Target: Polymerase nucleotidyl transferase domain-containing protein, from Bacteria

Target sequence: MTDQQTNDILIELKNKILQKYKLTEMRLFGSRARGDSGRHSDIDIFVRISDVNRATEEAVFDLAYETELAYNCLIDIFVFDDKALGGIHFWTPVYQNILREGLVI

Starting minibinder sequence: MKTKKEKIKEKFERLIELIKNLKNAKLEDNREEMEILPGLVDELTFELKEIIKETEDEKEKEELKEEAKKIVREVRMELKELRKEAEKLQ

Computed backbone of the complex, before any changes:
């Protein structure tokens, strides 16, 4: 999968989430953001959404699944609540890695 | 001979087993398994999607997509909880 195809997939997923939810940030991270992806490499996506609950998470996971099926790709999506990033999660290694290498979409 | 639904169910049962194995590997501090198991989950998920795409009957394909969506959602929720728990240990 090319970098342009990855970007197209991300923009489509971003727009689908925006139709229903207040998406405040989306980043690509991991091997595709570093440019060292291999065969069947995940598309690692970070999304930050206002007022996350279980229904929100399930809907975002469903959208990711539909995107995976449409493009025959693997998406690993991390859903964060805006409020969570104002506390303990800001200091987690996962979030710090996303800030360091993540590409804003 | 197994139906496509039975193949999908079988792959999800294997995914749940792999997630359980990942939890056990963490408890035992088995870092090799913690590094390997998520990749196996990804490969099984990819195989599941391929079975669905290869289904020619559109009604059957749509039924499989909806059933698999529910199962994939459940696996992702379990993976999220596992990652959340791992973050507390760091």

All structures and binding outcomes described here are computed, not measured.

## Candidate 1: K65Q and M77R

Problem: Binder Lys65 touches target Leu69 and makes a backbone hydrogen bond to Tyr65, while binder Met77 rests against target Arg54 and Phe61. What do K65Q and M77R do together?

Solution: The pair is predicted to be very harmful, so the starting design stays. No reliable complex emerges. A charged arginine may suit the surface at target Phe61 poorly, but neither mutation is tested alone.

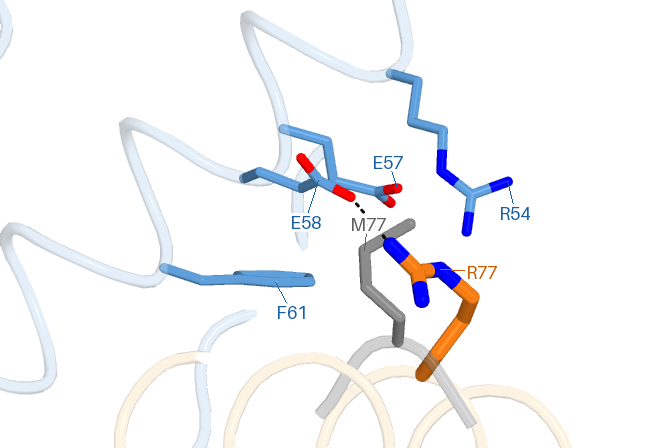
M77R beside target Arg54, Glu57, Glu58 and Phe61, with the old side chain gray, the new one orange and target residues blue. In every panel, a dashed line is a polar contact in that particular model; the text goes by what most predictions agree on, which may be fewer bonds.

## Candidate 2: K49E and K53G

Problem: Binder Lys49 forms a salt bridge with target Glu68, touches Leu69 and hydrogen-bonds to the Cys73 backbone. Binder Lys53 only grazes target Leu69 and Asn72. How does K49E with K53G fare?

Solution: This combination is predicted to be very harmful and is dropped. The binder's placement becomes uncertain. The new glutamate could repel target Glu68, and glycine could loosen the binder's second helix.

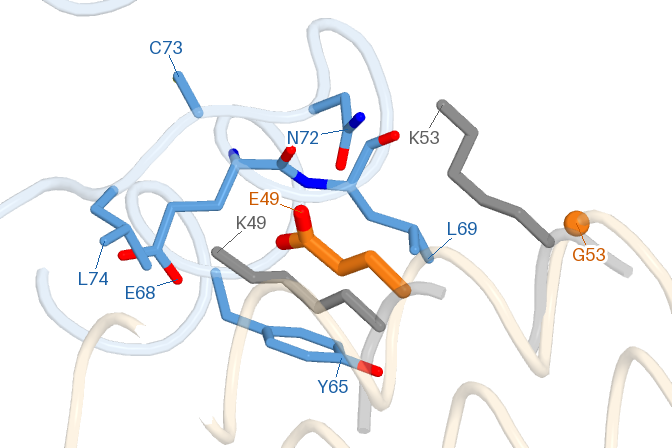
K49E and K53G, overlaid on the earlier pose, near target Glu68, Leu69, Asn72 and Cys73.

## Candidate 3: E50Q and I52A

Problem: Binder Glu50 scarcely reaches target Asn72, and binder Ile52 lies against target Leu69. What follows from E50Q plus I52A?

Solution: Together they are predicted to be highly harmful, leaving the starting design ahead. No dependable binding arrangement appears. Shortening isoleucine plausibly removes hydrophobic cover from target Leu69, although E50Q may contribute.

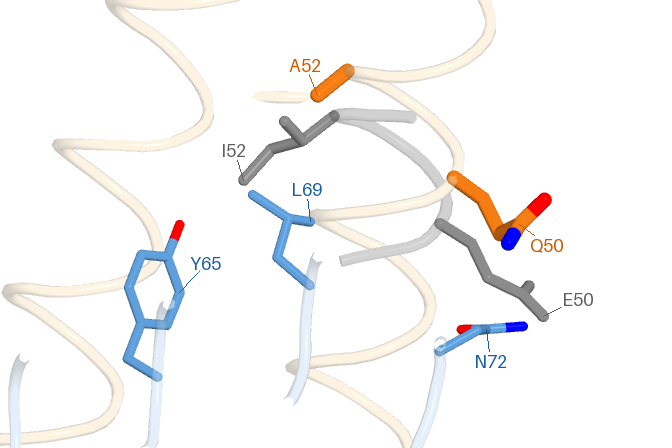
I52A and E50Q, placed on the earlier pose, with target Tyr65, Leu69 and Asn72.

## Candidate 4: K80M

Problem: In the binder's third helix, Lys80 lies along target Glu57 and forms a salt bridge with it. What does K80M do?

Solution: K80M is predicted to be very helpful, and this candidate becomes the best design so far. The methionine settles against target Phe61, Phe78 and Val79, while binder Met77 gains contact with target Glu57 and Glu58. Burying a flexible nonpolar chain in this hydrophobic patch probably outweighs the lost salt bridge.

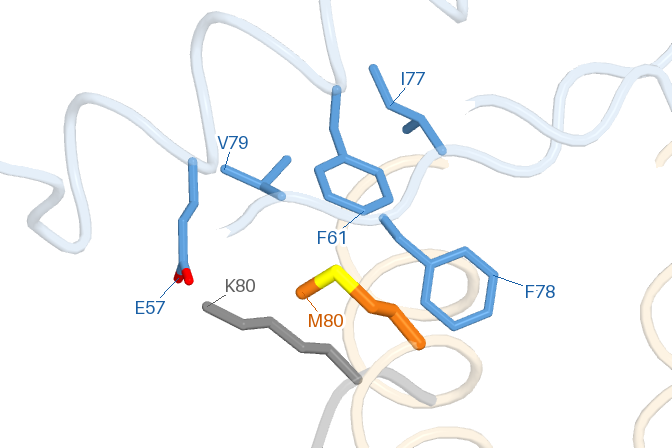
K80M among target Glu57, Phe61, Phe78 and Val79.

## Candidate 5: M80Y

Problem: Binder Met80 now meets target Phe61, Phe78 and Val79. How does M80Y compare?

Solution: Tyrosine is predicted to be very harmful, so methionine stays. The complex cannot be modelled reliably. A rigid ring with a polar hydroxyl may not fit where a slender, flexible chain does.

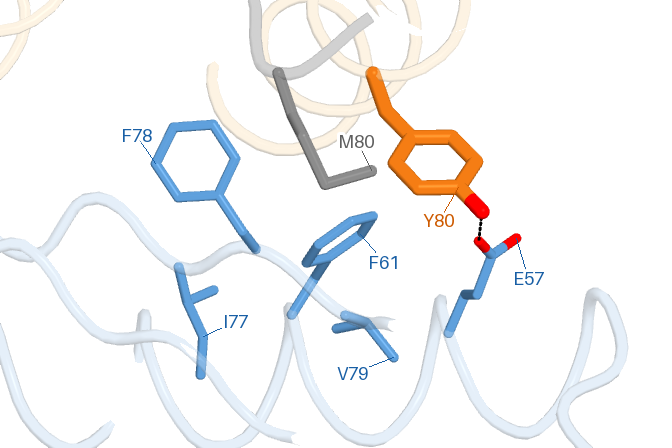
M80Y with target Glu57, Phe61, Phe78 and Val79.

## Candidate 6: K84E

Problem: One helical turn along, binder Lys84 hydrogen-bonds to the backbone of target Val79 and touches target Phe80. What is the effect of K84E?

Solution: The charge reversal is predicted to be highly harmful and is discarded. No convincing docked structure results. Glutamate cannot donate lysine's hydrogen bond, and its negative charge probably suits this acidic target face poorly.

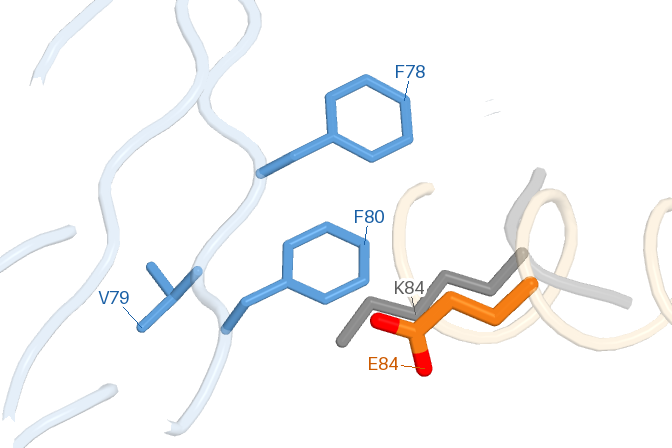
K84E, overlaid on the earlier pose, beside target Phe78, Val79 and Phe80.

## Candidate 7: K53L

Problem: Lys53, in the binder's second helix, makes only glancing contact with target Asn72. What happens with K53L?

Solution: This mutation is predicted to be helpful and joins K80M in the best design so far. The leucine sits against target Leu69 and Asn72. It likely extends the nonpolar surface that binder Ile52 offers to target Leu69, and leucine is also well suited to helices.

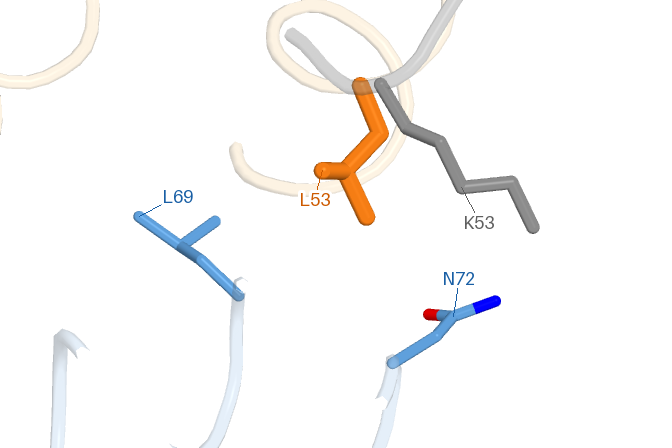
K53L next to target Leu69 and Asn72.

## Candidate 8: R76D

Problem: Binder Arg76 lies against target Phe61 and forms salt bridges with target Glu68 and Asp76. What does R76D change?

Solution: Aspartate is predicted to be harmful, and arginine is retained. The new side chain still touches target Phe61, but the salt bridges disappear, as does the hydrogen bond from binder Lys49 to target Cys73. Placing a short acid where a long base linked acidic partners is the likely cost.

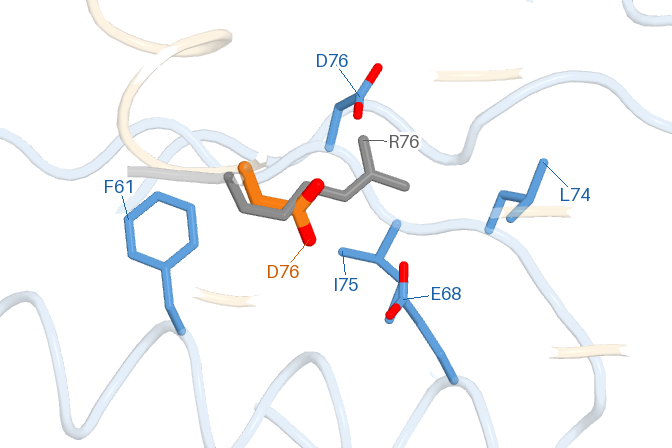
R76D with target Phe61, Glu68, Ile75 and Asp76.

## Candidate 9: A68F

Problem: Ala68, in the binder's third helix, just brushes target Tyr65. How does A68F fare?

Solution: It is predicted to be very harmful and is not kept. The binder has no well-defined position on the target. The gap beside target Tyr65 may be too narrow for a ring, since light contact need not mean spare room.

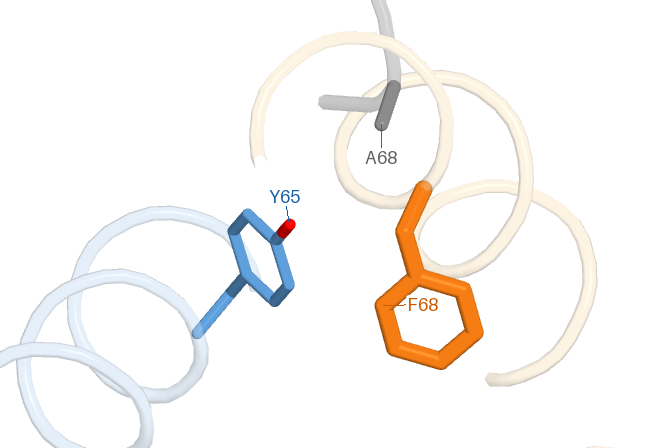
A68F beside target Tyr65.

## Candidate 10: K49M and R73H

Problem: Binder Lys49 pairs with target Glu68 and contacts Leu69 and the Cys73 backbone. Binder Arg73 forms salt bridges with target Glu58 and Asp62. What comes of K49M with R73H?

Solution: The two are predicted to be very harmful together, and neither is adopted. Methionine touches target Tyr65, Glu68 and Leu69, while histidine meets target Phe61 and Tyr65 and hydrogen-bonds to Asp62. Both positions lose their salt bridges, and binder Lys69 switches its own from target Glu66 to Asp62. The new contacts apparently cannot make up for the disturbed charge pairing.

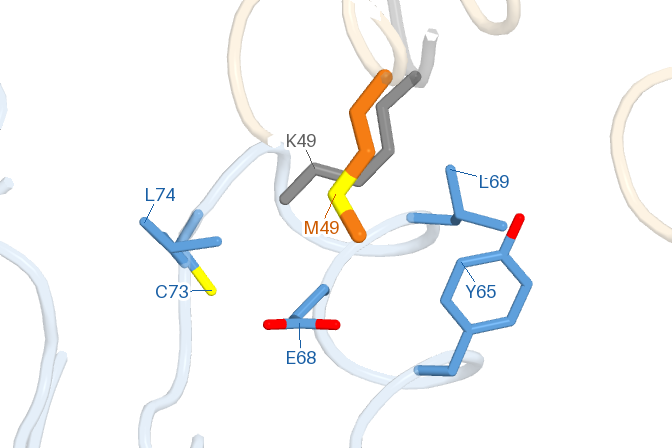
K49M near target Tyr65, Glu68, Leu69 and Cys73.

## Candidate 11: M77K

Problem: Binder Met77 nestles among target Arg54, Glu57, Glu58 and Phe61. What does M77K do?

Solution: Lysine here is predicted to be highly harmful, so methionine remains. A salt bridge to target Glu57 replaces the broad packing, and binder Lys69 loses its pairing with target Glu66. Despite the surrounding charges, this site seems to favor a nonpolar chain.

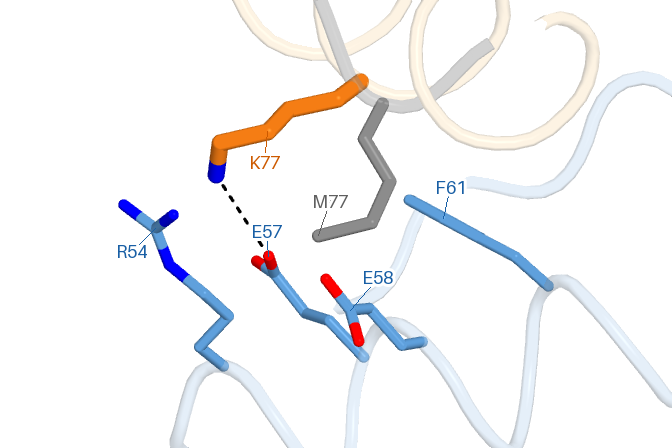
M77K among target Arg54, Glu57, Glu58 and Phe61.

## Candidate 12: M77K and R83I

Problem: Binder Met77 has those same neighbors, while binder Arg83 pairs with target Asp76 and leans on Phe78. What if M77K comes with R83I?

Solution: This pair is predicted to be very harmful and is set aside. It yields no trustworthy complex. M77K alone could account for the drop, so the effect of R83I remains unclear.

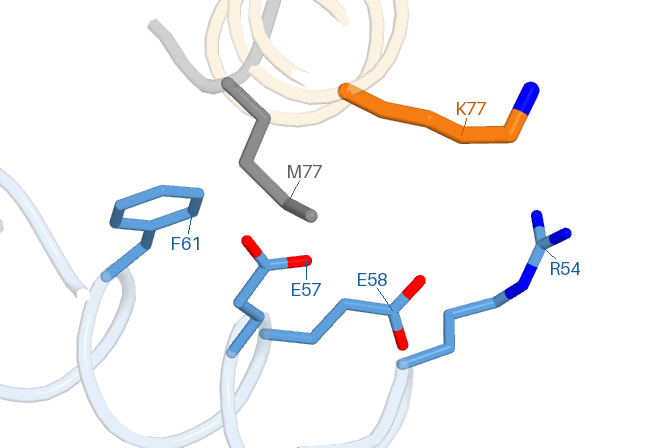
M77K with target Arg54, Glu57, Glu58 and Phe61.

## Candidate 13: K69L

Problem: Binder Lys69 runs past target Asp62 and Tyr65, touching both, and forms a salt bridge with Glu66. How does K69L compare?

Solution: K69L is predicted to be very harmful, and lysine stays. The binding geometry becomes uncertain. Lysine probably serves two roles, packing with its stem and pairing with its charged tip, and leucine cannot supply the second.

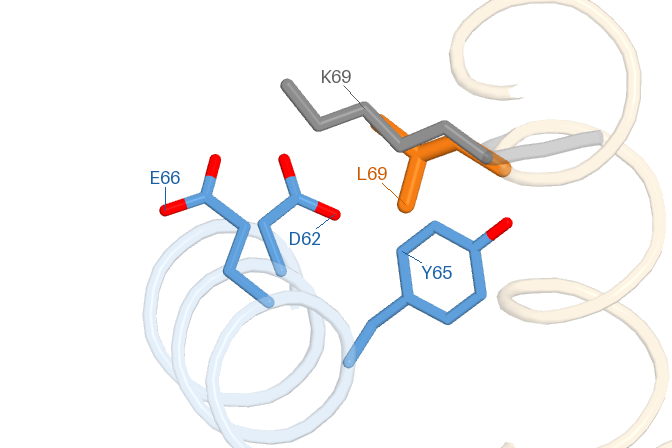
K69L beside target Asp62, Tyr65 and Glu66.

## Candidate 14: R73E

Problem: Binder Arg73 bridges target Glu58 and Asp62. What is the effect of R73E?

Solution: Reversing this charge is predicted to be highly harmful, so arginine is kept. No credible bound structure emerges. Glutamate likely turns attraction to these target acids into repulsion.

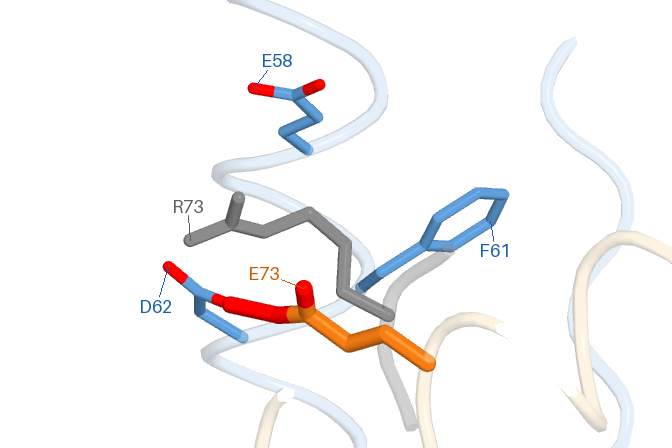
R73E near target Glu58, Phe61 and Asp62.

## Candidate 15: F46T and R73M

Problem: Binder Phe46 rests on target Leu74, and binder Arg73 pairs with target Glu58 and Asp62. What do F46T and R73M do together?

Solution: The combination is predicted to be very harmful and is dropped. Its contacts cannot be assigned with confidence. Losing the positive charge at binder position 73 fits the histidine and glutamate results, although removing the aromatic ring may also matter.

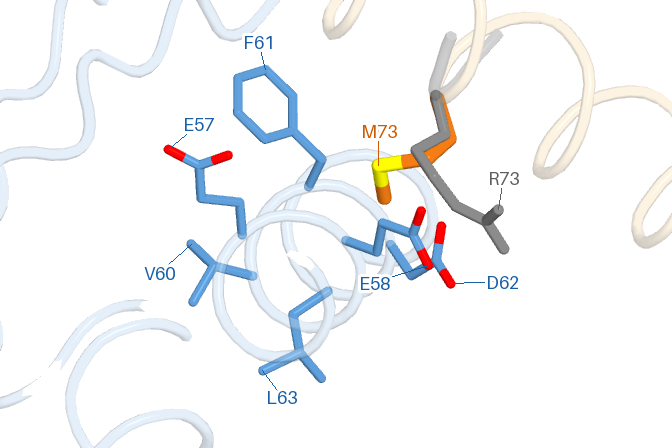
R73M, placed on the earlier pose, with target Glu58, Phe61 and Asp62.

## Candidate 16: K49M and E87Q

Problem: Binder Lys49 engages target Glu68, Leu69 and Cys73, while binder Glu87 touches target Val94 and hydrogen-bonds to its backbone. How does K49M with E87Q fare?

Solution: These mutations are predicted to be harmless, with no clear gain, and are not carried forward. Methionine keeps contact with target Glu68 and Leu69, and glutamine meets target Thr92 and Val94. Binder Lys84 leaves target Val79 and Phe80 for Glu57. Packing may therefore suffice at binder position 49, which points to R73H as the likelier liability in candidate 10.

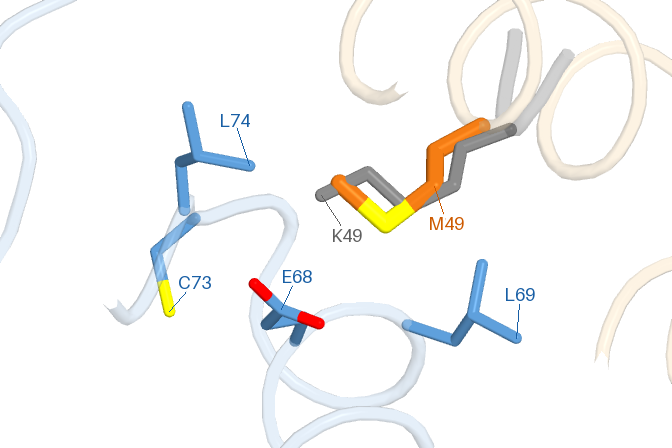
K49M beside target Glu68, Leu69, Cys73 and Leu74.

## Candidate 17: D42S and A68G

Problem: Binder Asp42 sits near the target's own Asp42 and Asp76, and binder Ala68 lightly touches target Tyr65. What follows from D42S plus A68G?

Solution: The pair is predicted to be helpful, and both enter the best design so far. Serine hydrogen-bonds to target Asp42, while glycine still only skims target Tyr65. Among other shifts, binder Lys49 gains a hydrogen bond to target Asn72, and binder Arg76 gains one to the target Ile75 backbone. Relief of charge repulsion is a plausible reason, but neither mutation can be credited alone.

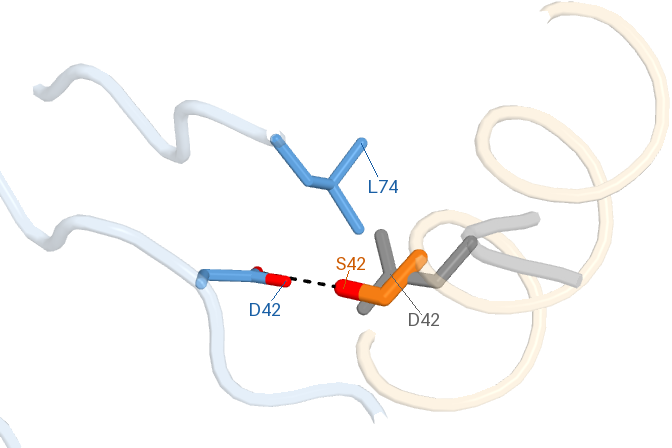
D42S next to target Asp42 and Leu74.

## Candidate 18: E87A

Problem: Near the end of the binder's third helix, Glu87 now rests against target Thr92 and Val94. What does E87A do?

Solution: Alanine is predicted to be harmless but no improvement, so glutamate stays. The alanine makes no consistent target contact, while binder Phe46 regains contact with target Leu74. This edge of the interface probably contributes little.

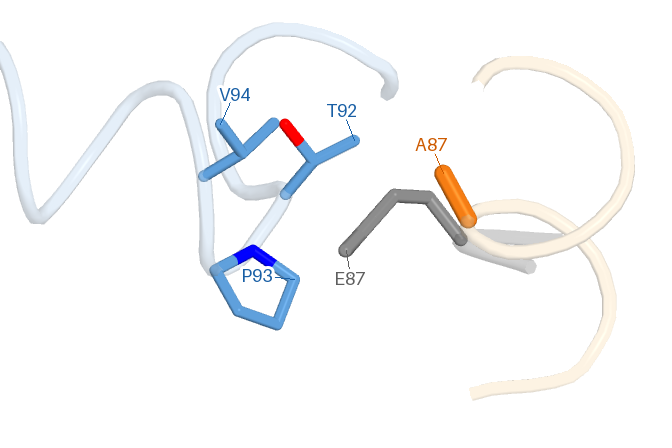
E87A near target Thr92, Pro93 and Val94.

## What the predictions favor

The best design overall is candidate 17, which carries D42S, K53L, A68G and K80M and is predicted to be far better than the start.

Final sequence: MKTKKEKIKEKFERLIELIKNLKNAKLEDNREEMEILPGLVSELTFELKEIILETEDEKEKEELKEEGKKIVREVRMELMELRKEAEKLQ

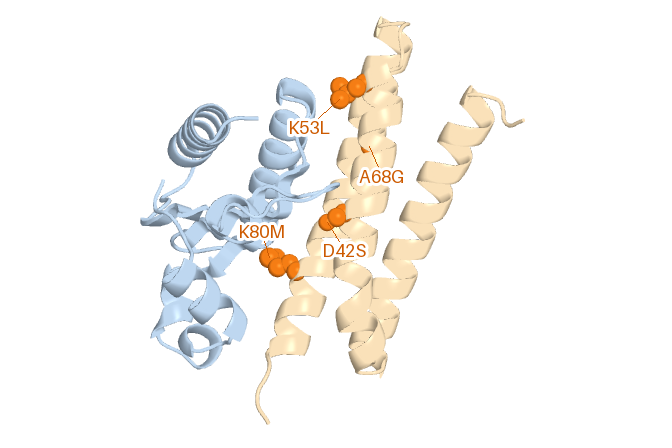
The whole final complex, with the target pale blue, the binder pale orange and side chains that differ from the start as orange spheres.

The predictions favor flexible nonpolar side chains at binder positions 77 and 80, around target Phe61. Methionine does best among the residues tried, and K80M gives the largest predicted gain. A second nonpolar patch, binder Ile52 and Leu53, covers target Leu69.

Around these patches, the models favor long, positively charged side chains facing the target's acids. Binder Lys69 pairs with target Glu66, binder Arg73 with target Asp62, binder Arg76 with target Glu68, and binder Lys84 with target Glu57. Binder Arg83 also pairs with target Asp76, though its role is never isolated. Serine at binder position 42 and glycine at 68 are favored as a pair, while position 87 appears tolerant and 49 seems to accept methionine.

On the binder, the predictions argue against acids at 73, 76 and 84 (and possibly 49), loss of positive charge at 69 or 73, lysine at 77 or 80, and bulky aromatic rings at 68 or 80.